Biochemist: The target is a thioesterase from Bacteroidota: MSHKTPIQLRFKDMDALGHLNNANYLTFFELARIKYFRDTVGTEIDWNKDGMIIARATIDYKKPVYFNDTVCIYTSFLKMGTTSFELGYQLVREEKDGTETLVATGTSVIVCYNYKEKKPMAIPKSWIDKMAEN

The starting antibody Fv, numbered sequentially along each chain, is: VH: QVQLLESGGGLVQPGGSLRLSCAASGFNEFDIYESWVRQAPGKGLEWVSGINLLTGDTYYADSVKGRFTISRDNSKNTLYLQMNSLRAEDTAVYYCARGGFREGHPRIMVYWGQGTLVTVSS VL: QSVLTQPPSASGTPGQRVTISCSGSSSDEDIALFSWYQQLPGTAPKLLIYKNKKRASGVPDRFSGSKSGTSASLAISGLQSEDEADYYCSAHDLSEFINVFGGGTKLTVL

Predicted complex (target, then binder):
């Protein structure tokens, strides 16, 4: 199964027209990314030393999202380089009949960064192994 | 439910061109990988080309680089393979394949069409 | 370039356990994920195993996969006559350059 993050929508997330504010999609992608790392790499991340810097983010808005929608984000590990990797996100509305509708997509490029040495670092092999198994 | 239907195969002379199509129906919008795999008569499977539907990135086997181009028309949910400068060794059944969202890896080929035959001969 | 080597044939009798090997030729297969496909005569391939050892939906548990270093193995226990088919391993990773099939193994059920 693809990695899934349920998203709790709130009134403050909506714009004046009742649609999910375009900026909040990126916040939800960040929540999904954090849950993905916690669920895959978990305790091997030293959050005080091991950095993950967003070098690029993309988003495509396909359909509006309303407050009463039930939504989740599926997160996929798309590809890797030496010090960076790319995640994909699919924001999905769960319909009443149990089907799912794709409402937004996005990507992020994450650079592994050593904050102590102030430079990019190679992706640890154990991280690759754990993320690939997901 | 999901179906992949290849078309566009046929007989073509060496040096010629052919465009294959793969129409998806009953599609899963969440799948993020499509590819072409070929099988020469009596031979094994050979991966030919792939496309990441989320990023648009394309990938090719060395044997076809510079001669084949993979592309997609998202409005028609149709995958294409443009084959130029065809050679006898390109003779094969060409399958389209699609990755499984539920399997959670973009390069896994879960759904397969039934194939379309391309014959390159004089 | 990556090459996956499989024995060209394998055989067994009903009820036996048969193992099909898939040997990678480079260190790139150490980080690769292996998949296995079954092809019955006259049909398109069917996914059996992905991510080295996970069974695809509807695949009986007598099919199992494993990986050791740069090599992969498919085991079929309780061999049945309908298992007679061609079997292909495939290696891929999250980098952009490994995507390859083995040469295939023709399994005969005696």
């Amino acid at each position: 199964m693809s990695h899934k993050t349920p998203i709790q929508l709130r009134f403050k997330d909506m714009d004046a027209l009742g649609h999910l504010n375009n900026a909040n999609y990126l916040t939800f992608f960040e929540l999904a990314r954090i849950k993905y790392f916690r669920d895959t790499v978990g305790t091997e991340i030293d959050w005080n030393k091991d950095g993950m810097i967003i070098a690029r983010a993309t988003i495509d808005y396909k359909k509006p999202v309303y407050f009463n929608d039930t939504v989740c984000i599926y997160t996929s590990f798309l590809k890797m380089g030496t010090t960076s990797f790319e995640l994909g996100y699919q924001l999905v509305r769960e319909e009443k009949d149990g089907t799912e509708t794709l409402v937004a997509t996005g990507t992020s490029v994450i650079v592994c960064y050593n904050y102590k040495e102030k430079k990019p670092m190679a992706i640890p092999k154990s991280w690759i192994d754990k993320m690939a198994e997901n | 439910q999901v179906q992949l239907l290849e078309s566009g195969g046929g007989l073509v002379q060496p040096g010629g061109s052919l465009r294959l199509s793969c129409a998806a129906s009953g599609f899963n919008e969440f799948d993020i990988y499509e590819s072409w795999v070929r099988q020469a008569p009596g031979k094994g499977l050979e991966w030919v080309s792939g496309i990441n539907l989320l990023t648009g990135d394309t990938y090719y086997a060395d044997s076809v680089k510079g001669r084949f181009t993979i592309s997609r028309d998202n409005s028609k949910n149709t995958l294409y393979l443009q084959m130029n400068s065809l050679r006898a060794e390109d003779t094969a059944v060409y399958y389209c394949a699609r990755g499984g969202f539920r399997e959670g890896h973009p390069r896994i080929m879960v759904y397969w069409g039934q194939g379309t035959l391309v014959t390159v001969s004089s | 370039q990556s090459v996956l080597t499989q024995p060209p044939s394998a055989s067994g009798t009903p009820g036996q356990r048969v193992t099909i090997s898939c040997s990678g030729s480079s260190s790139d297969e150490d980080i690769a994920l292996f998949s296995w496909y079954q092809q019955l005569p006259g049909t398109a391939p069917k996914l059996l195993i992905y991510k080295n050892k996970k069974r695809a939906s509807g695949v009986p548990d007598r099919f199992s996969g494993s990986k050791s270093g740069t090599s992969a193995s498919l085991a079929i226990s309780g061999l049945q006559s309908e298992d007679e088919a061609d079997y292909y391993c495939s290696a891929h990773d999250l980098s952009e350059f490994i995507n390859v099939f083995g040469g295939g193994t023709k399994l005969t059920v005696l």

Structural biologist: Every structure and binding outcome here is a computational prediction, not an assay result.

Biochemist: Predict the consequence of VH F30L + VL D30S for target engagement.

Structural biologist: Probably stronger engagement, so this becomes the baseline. In CDR-H1, leucine keeps the backbone hydrogen bond to target Q90 and the packing on V92 and L102, while trading E100 and T101 for Y74 and Q90. In CDR-L1, aspartate only grazes target K125, and serine finds no steady partner. Neither replacement can be credited alone.

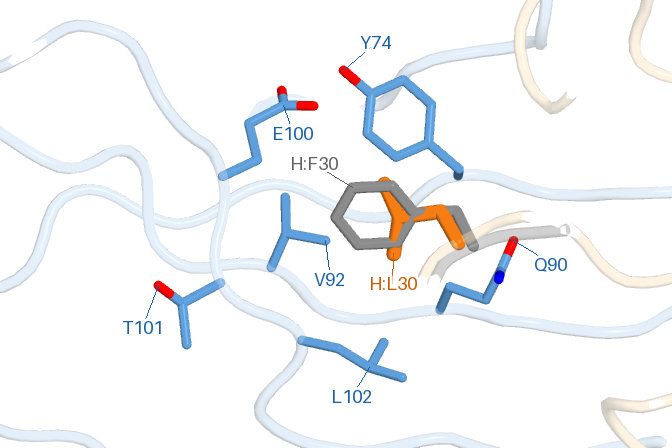
VH F30L, old side chain gray and new orange, with target Y74, Q90, V92 and L102 in blue. Dashes in these pictures mark polar contacts in a single prediction; the description keeps to bonds found in a majority of the models.

Biochemist: Does VH F101N + VL K51H leave binding unchanged?

Structural biologist: No, predicted binding goes down. The CDR-H3 phenylalanine rests on target S2 and Y74, with a backbone hydrogen bond to S2; the small, polar asparagine holds neither. In CDR-L2, histidine bonds to the backbone of target E133 instead of N134. Either replacement could be responsible.

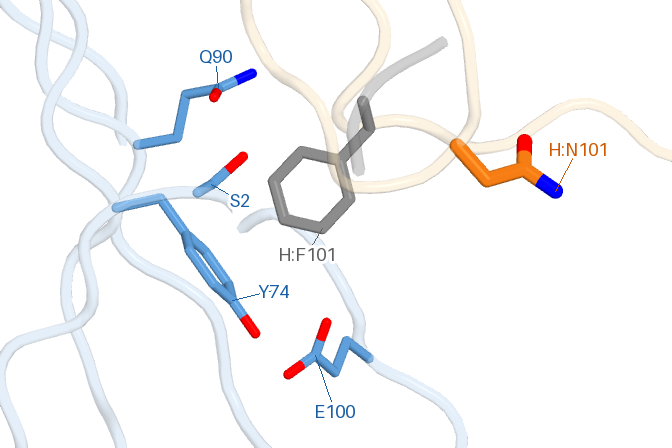
VH F101N with target S2 and Y74.

Biochemist: Judge VL F97Q: does binding drop?

Structural biologist: No, it is predicted to climb, and we carry this forward. The CDR-L3 phenylalanine hardly reaches target L78 and K79, whereas glutamine settles against K79. A flexible polar side chain may be a better neighbour for that lysine.

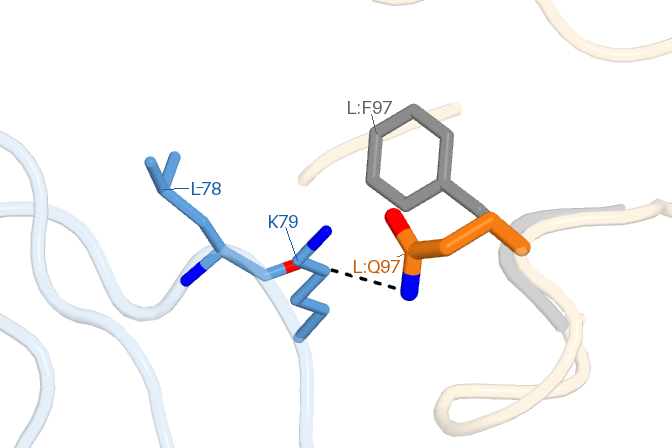
VL F97Q with target L78 and K79.

Biochemist: Is it true, as my colleague thinks, that VH E29F + VL S30D binds more poorly than the baseline?

Structural biologist: The prediction agrees with your colleague. Phenylalanine in CDR-H1 lies against target E100, T101 and L102, but cannot make glutamate's hydrogen bond to the L102 backbone. The restored VL aspartate only brushes target M80. Losing that bond may matter, though the pair leaves the cause open.

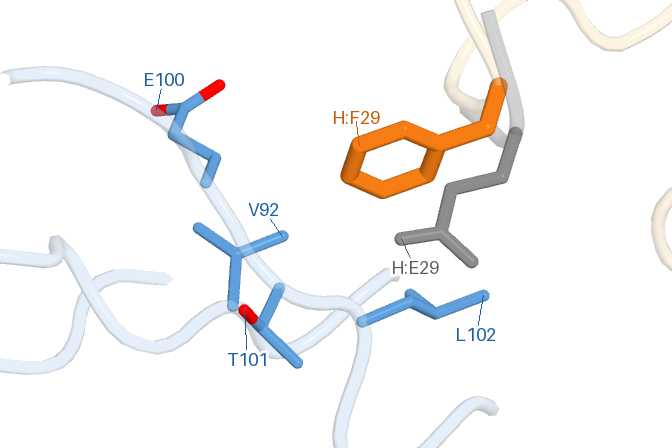
VH E29F with target E100, T101 and L102.

Biochemist: What would you expect from VH R102L?

Structural biologist: Expect weaker binding. Both residues make the same backbone-to-backbone hydrogen bond from CDR-H3 to target M1, so the contacts don't explain the decline.

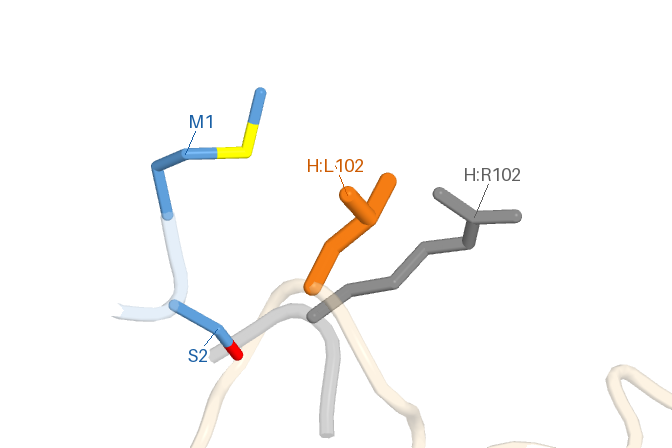
VH R102L with target M1 and S2.

Biochemist: Does VH F101L bind more tightly or more loosely than the baseline?

Structural biologist: Far more loosely, in the model. Leucine still touches target S2 and Y74 and keeps the backbone bond, and VH R102 even gains a salt bridge to target E100. I infer that a flat aromatic ring fits against Y74 in a way a branched chain cannot.

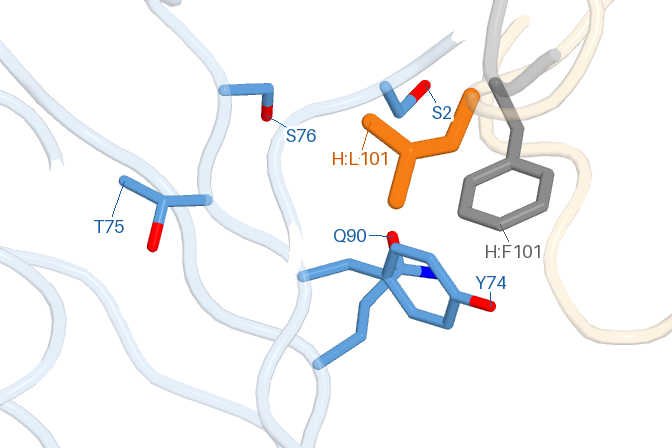
VH F101L with target S2 and Y74.

Biochemist: Predict how VL L94R affects engagement.

Structural biologist: Probably weaker engagement. This CDR-L3 leucine nestles against target F77 and M80, its backbone hydrogen-bonded to that of M80. Arginine gives this up for a backbone bond and packing at target I128 and a salt bridge to D129. Those apparently don't repay leaving the hydrophobic patch.

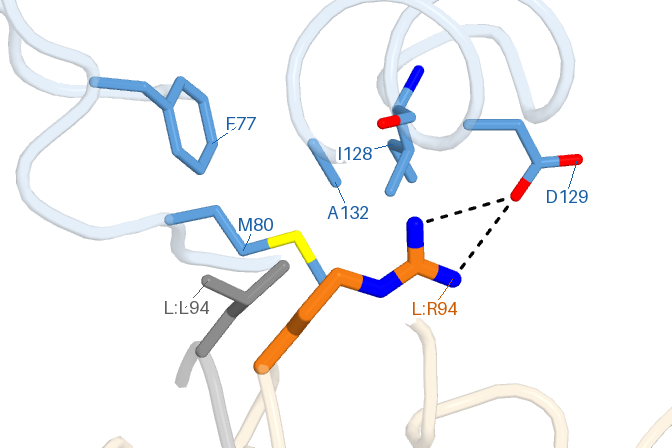
VL L94R with target F77, M80, I128 and D129.

Biochemist: Is binding unchanged by VH L54V?

Structural biologist: No, computed binding falls. The CDR-H2 leucine spans target L78, G88, Q90 and T105, while valine reaches only Q90. The salt bridge from VH D57 to target K79 also goes. Valine seems too short to cover these strands.

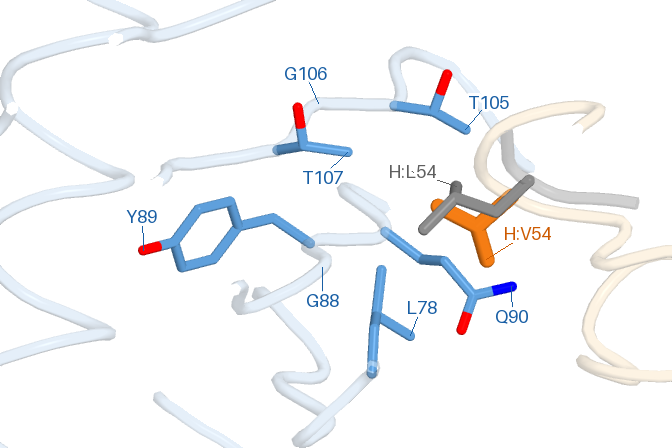
VH L54V with target L78, G88, Q90 and T105.

Biochemist: Judge VL L94Y: is there a drop in binding?

Structural biologist: No, predicted binding holds about steady, and the baseline keeps leucine. Tyrosine preserves the target F77 and M80 contacts, backbone bond included, and adds L78 and A132. Elsewhere, VH R107 gains contacts and VL K51 loses some. Set beside arginine, this suggests that staying on the patch matters more than size.

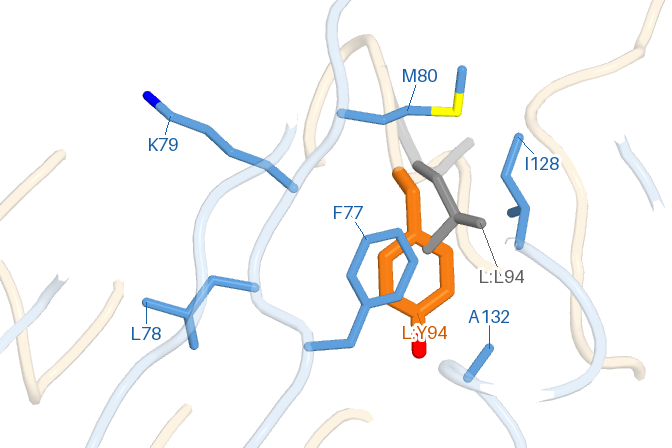
VL L94Y with target F77, L78, M80 and A132.

Biochemist: My colleague thinks VH E29D + VH F101L binds more poorly than the baseline. Is that so?

Structural biologist: Yes, it is predicted to bind far more poorly. The shorter aspartate still touches target L102 but loses the bond to its backbone. Leucine again keeps target S2 and Y74. Since VH F101L alone causes a large fall, the aspartate's share is unclear.

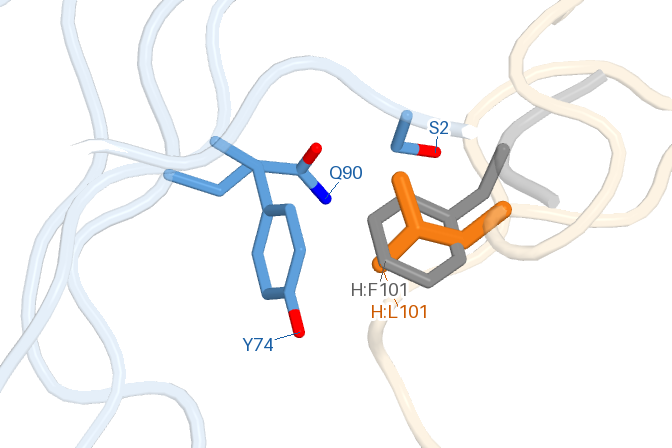
VH F101L, from the paired design, with target S2 and Y74.

Biochemist: What would you expect if we applied VH E29Y + VH N52W?

Structural biologist: Expect much weaker binding. Tyrosine loses the hydrogen bond to target L102 and merely skims it and Q90. Tryptophan in CDR-H2 presses on target L78, which asparagine only grazes, while VH L30 loses target V92. The added bulk may disturb the fit, but I can't apportion the loss.

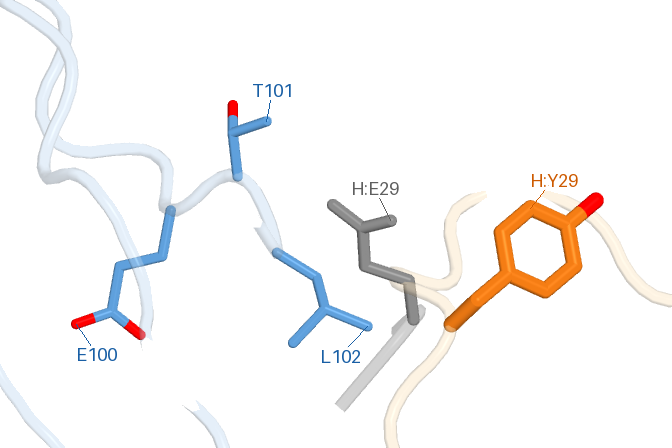
VH E29Y with target E100, T101 and L102.

Biochemist: Is VH F101M a tighter or looser binder than the baseline?

Structural biologist: Looser, by prediction, though the fall is smaller than with leucine. Methionine retains the backbone bond to target S2 and the packing on S2 and Y74. Its flexibility may let it mimic the ring better, yet every design lacking that ring falls short.

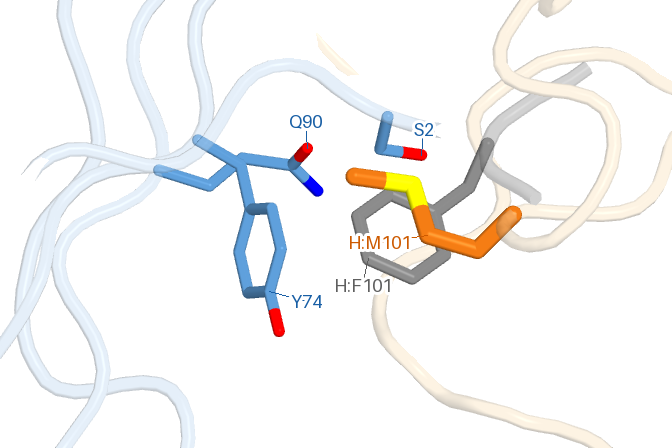
VH F101M with target S2 and Y74.

Biochemist: Predict what VL L33V does to engagement.

Structural biologist: Probably stronger engagement, making this the new baseline. Like leucine, valine in CDR-L1 sits against target A132 and E133. The gains lie elsewhere: VH R107 packs on target L78 and bonds to its backbone, and the VL E29 backbone bonds to target K125. The smaller residue may let the surrounding loops seat better.

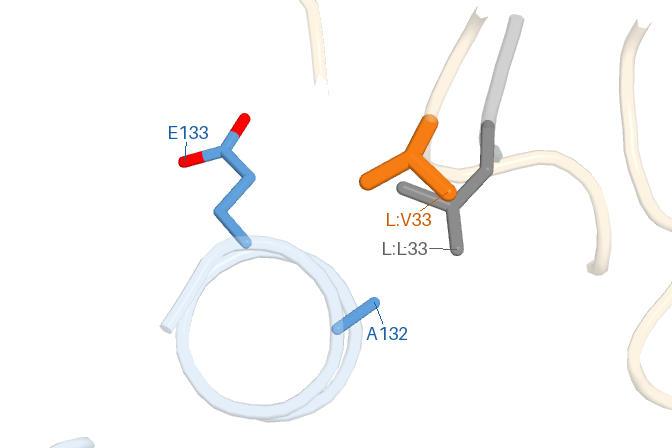
VL L33V with target A132 and E133.

Biochemist: Does VH D31S leave binding as it is?

Structural biologist: No, modelled binding goes down. Neither residue at this CDR-H1 position touches the target steadily, and VH L54 merely swaps target Q90 for L78. The contacts offer no clear reason.

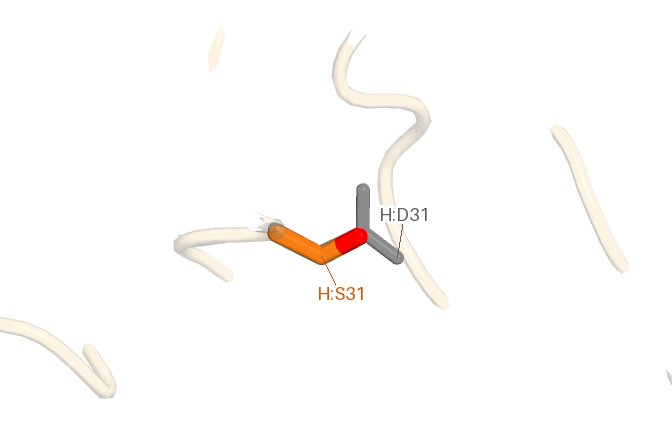
VH D31S, with no target residue close enough to be drawn.

Biochemist: Judge VH L30I: does binding fall?

Structural biologist: Yes, it is predicted to fall sharply. Isoleucine keeps target Y74 and the backbone bond to Q90, but loses leucine's packing on Q90, V92 and L102. VH L54 also slips off target Q90. The two are isomers, so I suspect shape: branching next to the backbone seems to fit this site badly.

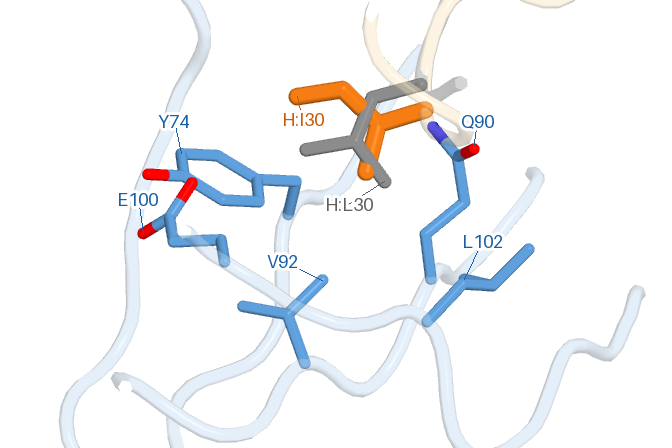
VH L30I with target Y74, Q90, V92 and L102.

Biochemist: Is my colleague right that VH H105R + VL I31Y binds more poorly than the baseline?

Structural biologist: Yes, according to the prediction. In CDR-H3, histidine has no steady partner, while arginine reaches target A132 and the N134 backbone. In CDR-L1, tyrosine packs on target M80, K125 and I128 but lacks isoleucine's backbone bond to K125. The VH R107 and VL E29 contacts gained with VL V33 vanish too, so the new contacts may come at the expense of better ones.

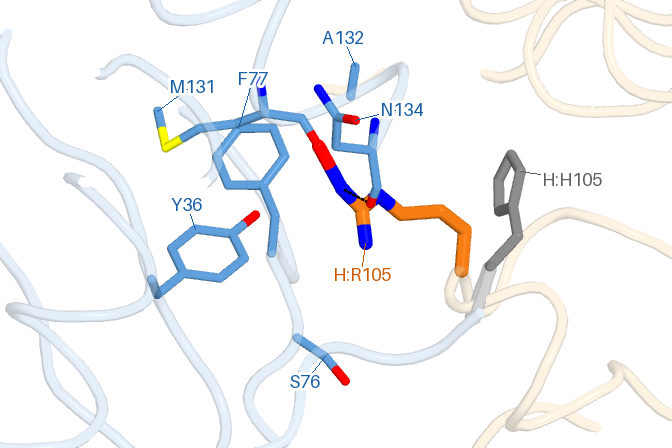
VH H105R with target A132 and N134.

Biochemist: What should we expect from VH I32H?

Structural biologist: Expect weaker binding. Both residues at this CDR-H1 position only graze target S76, L78 and Q90, and VH L54 shifts from target Q90 to L78. That leaves the result largely unexplained.

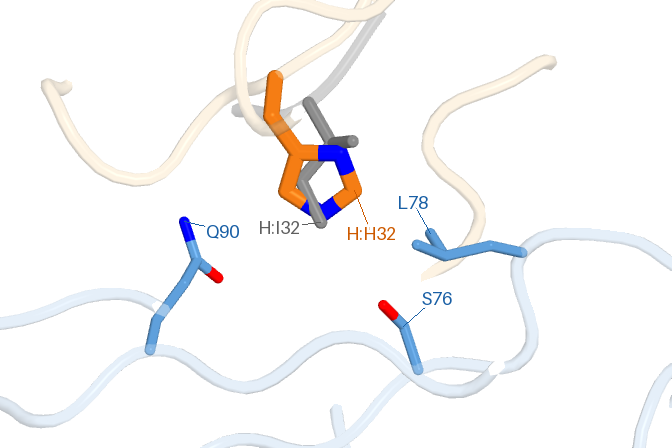
VH I32H with target S76, L78 and Q90.

Biochemist: Which design comes out best overall?

Structural biologist: The one carrying VH F30L + VL D30S + VL F97Q + VL L33V. It is predicted to bind far better than the start, with a confidently modelled interface.

Its sequence is: VH: QVQLLESGGGLVQPGGSLRLSCAASGFNELDIYESWVRQAPGKGLEWVSGINLLTGDTYYADSVKGRFTISRDNSKNTLYLQMNSLRAEDTAVYYCARGGFREGHPRIMVYWGQGTLVTVSS VL: QSVLTQPPSASGTPGQRVTISCSGSSSDESIAVFSWYQQLPGTAPKLLIYKNKKRASGVPDRFSGSKSGTSASLAISGLQSEDEADYYCSAHDLSEQINVFGGGTKLTVL

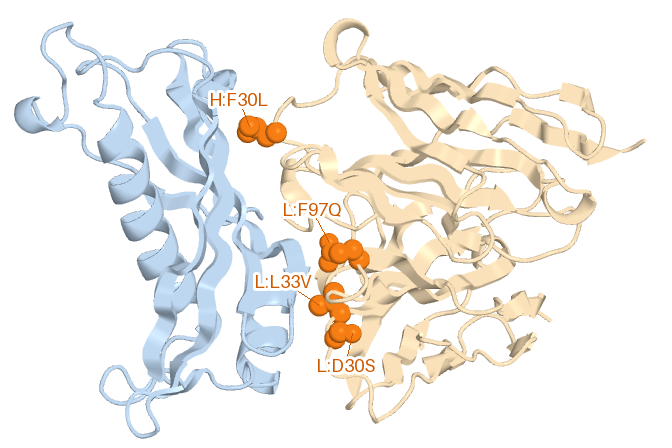
The final complex, target pale blue and binder pale orange, with side chains that differ from the start as orange spheres.

Biochemist: What does this target want from a binder?

Structural biologist: The predictions favor well-fitted hydrophobic side chains on its strands. That means leucine at VH 30 against target Y74, Q90, V92 and L102, phenylalanine at VH 101 against target S2 and Y74, and leucine's reach at VH 54. At VL 94, leucine or tyrosine can cover target F77 and M80. They also favor a compact valine at VL 33 beside target A132 and E133, and glutamine at VL 97 beside target K79.

Hydrogen bonds to the target backbone tie the interface together: VH E29 to L102, VH R107 and VL Q97 to L78, and VL L94 to M80. Glutamate looks the safest choice at VH 29, though its replacements all come in pairs.

The predictions disfavor isoleucine at VH 30, valine at VH 54, arginine at VL 94 and losing the ring at VH 101. They also favor keeping VH D31, I32 and R102, for reasons the contacts don't reveal. Extra bulk or a new salt bridge is no guarantee of better predicted binding.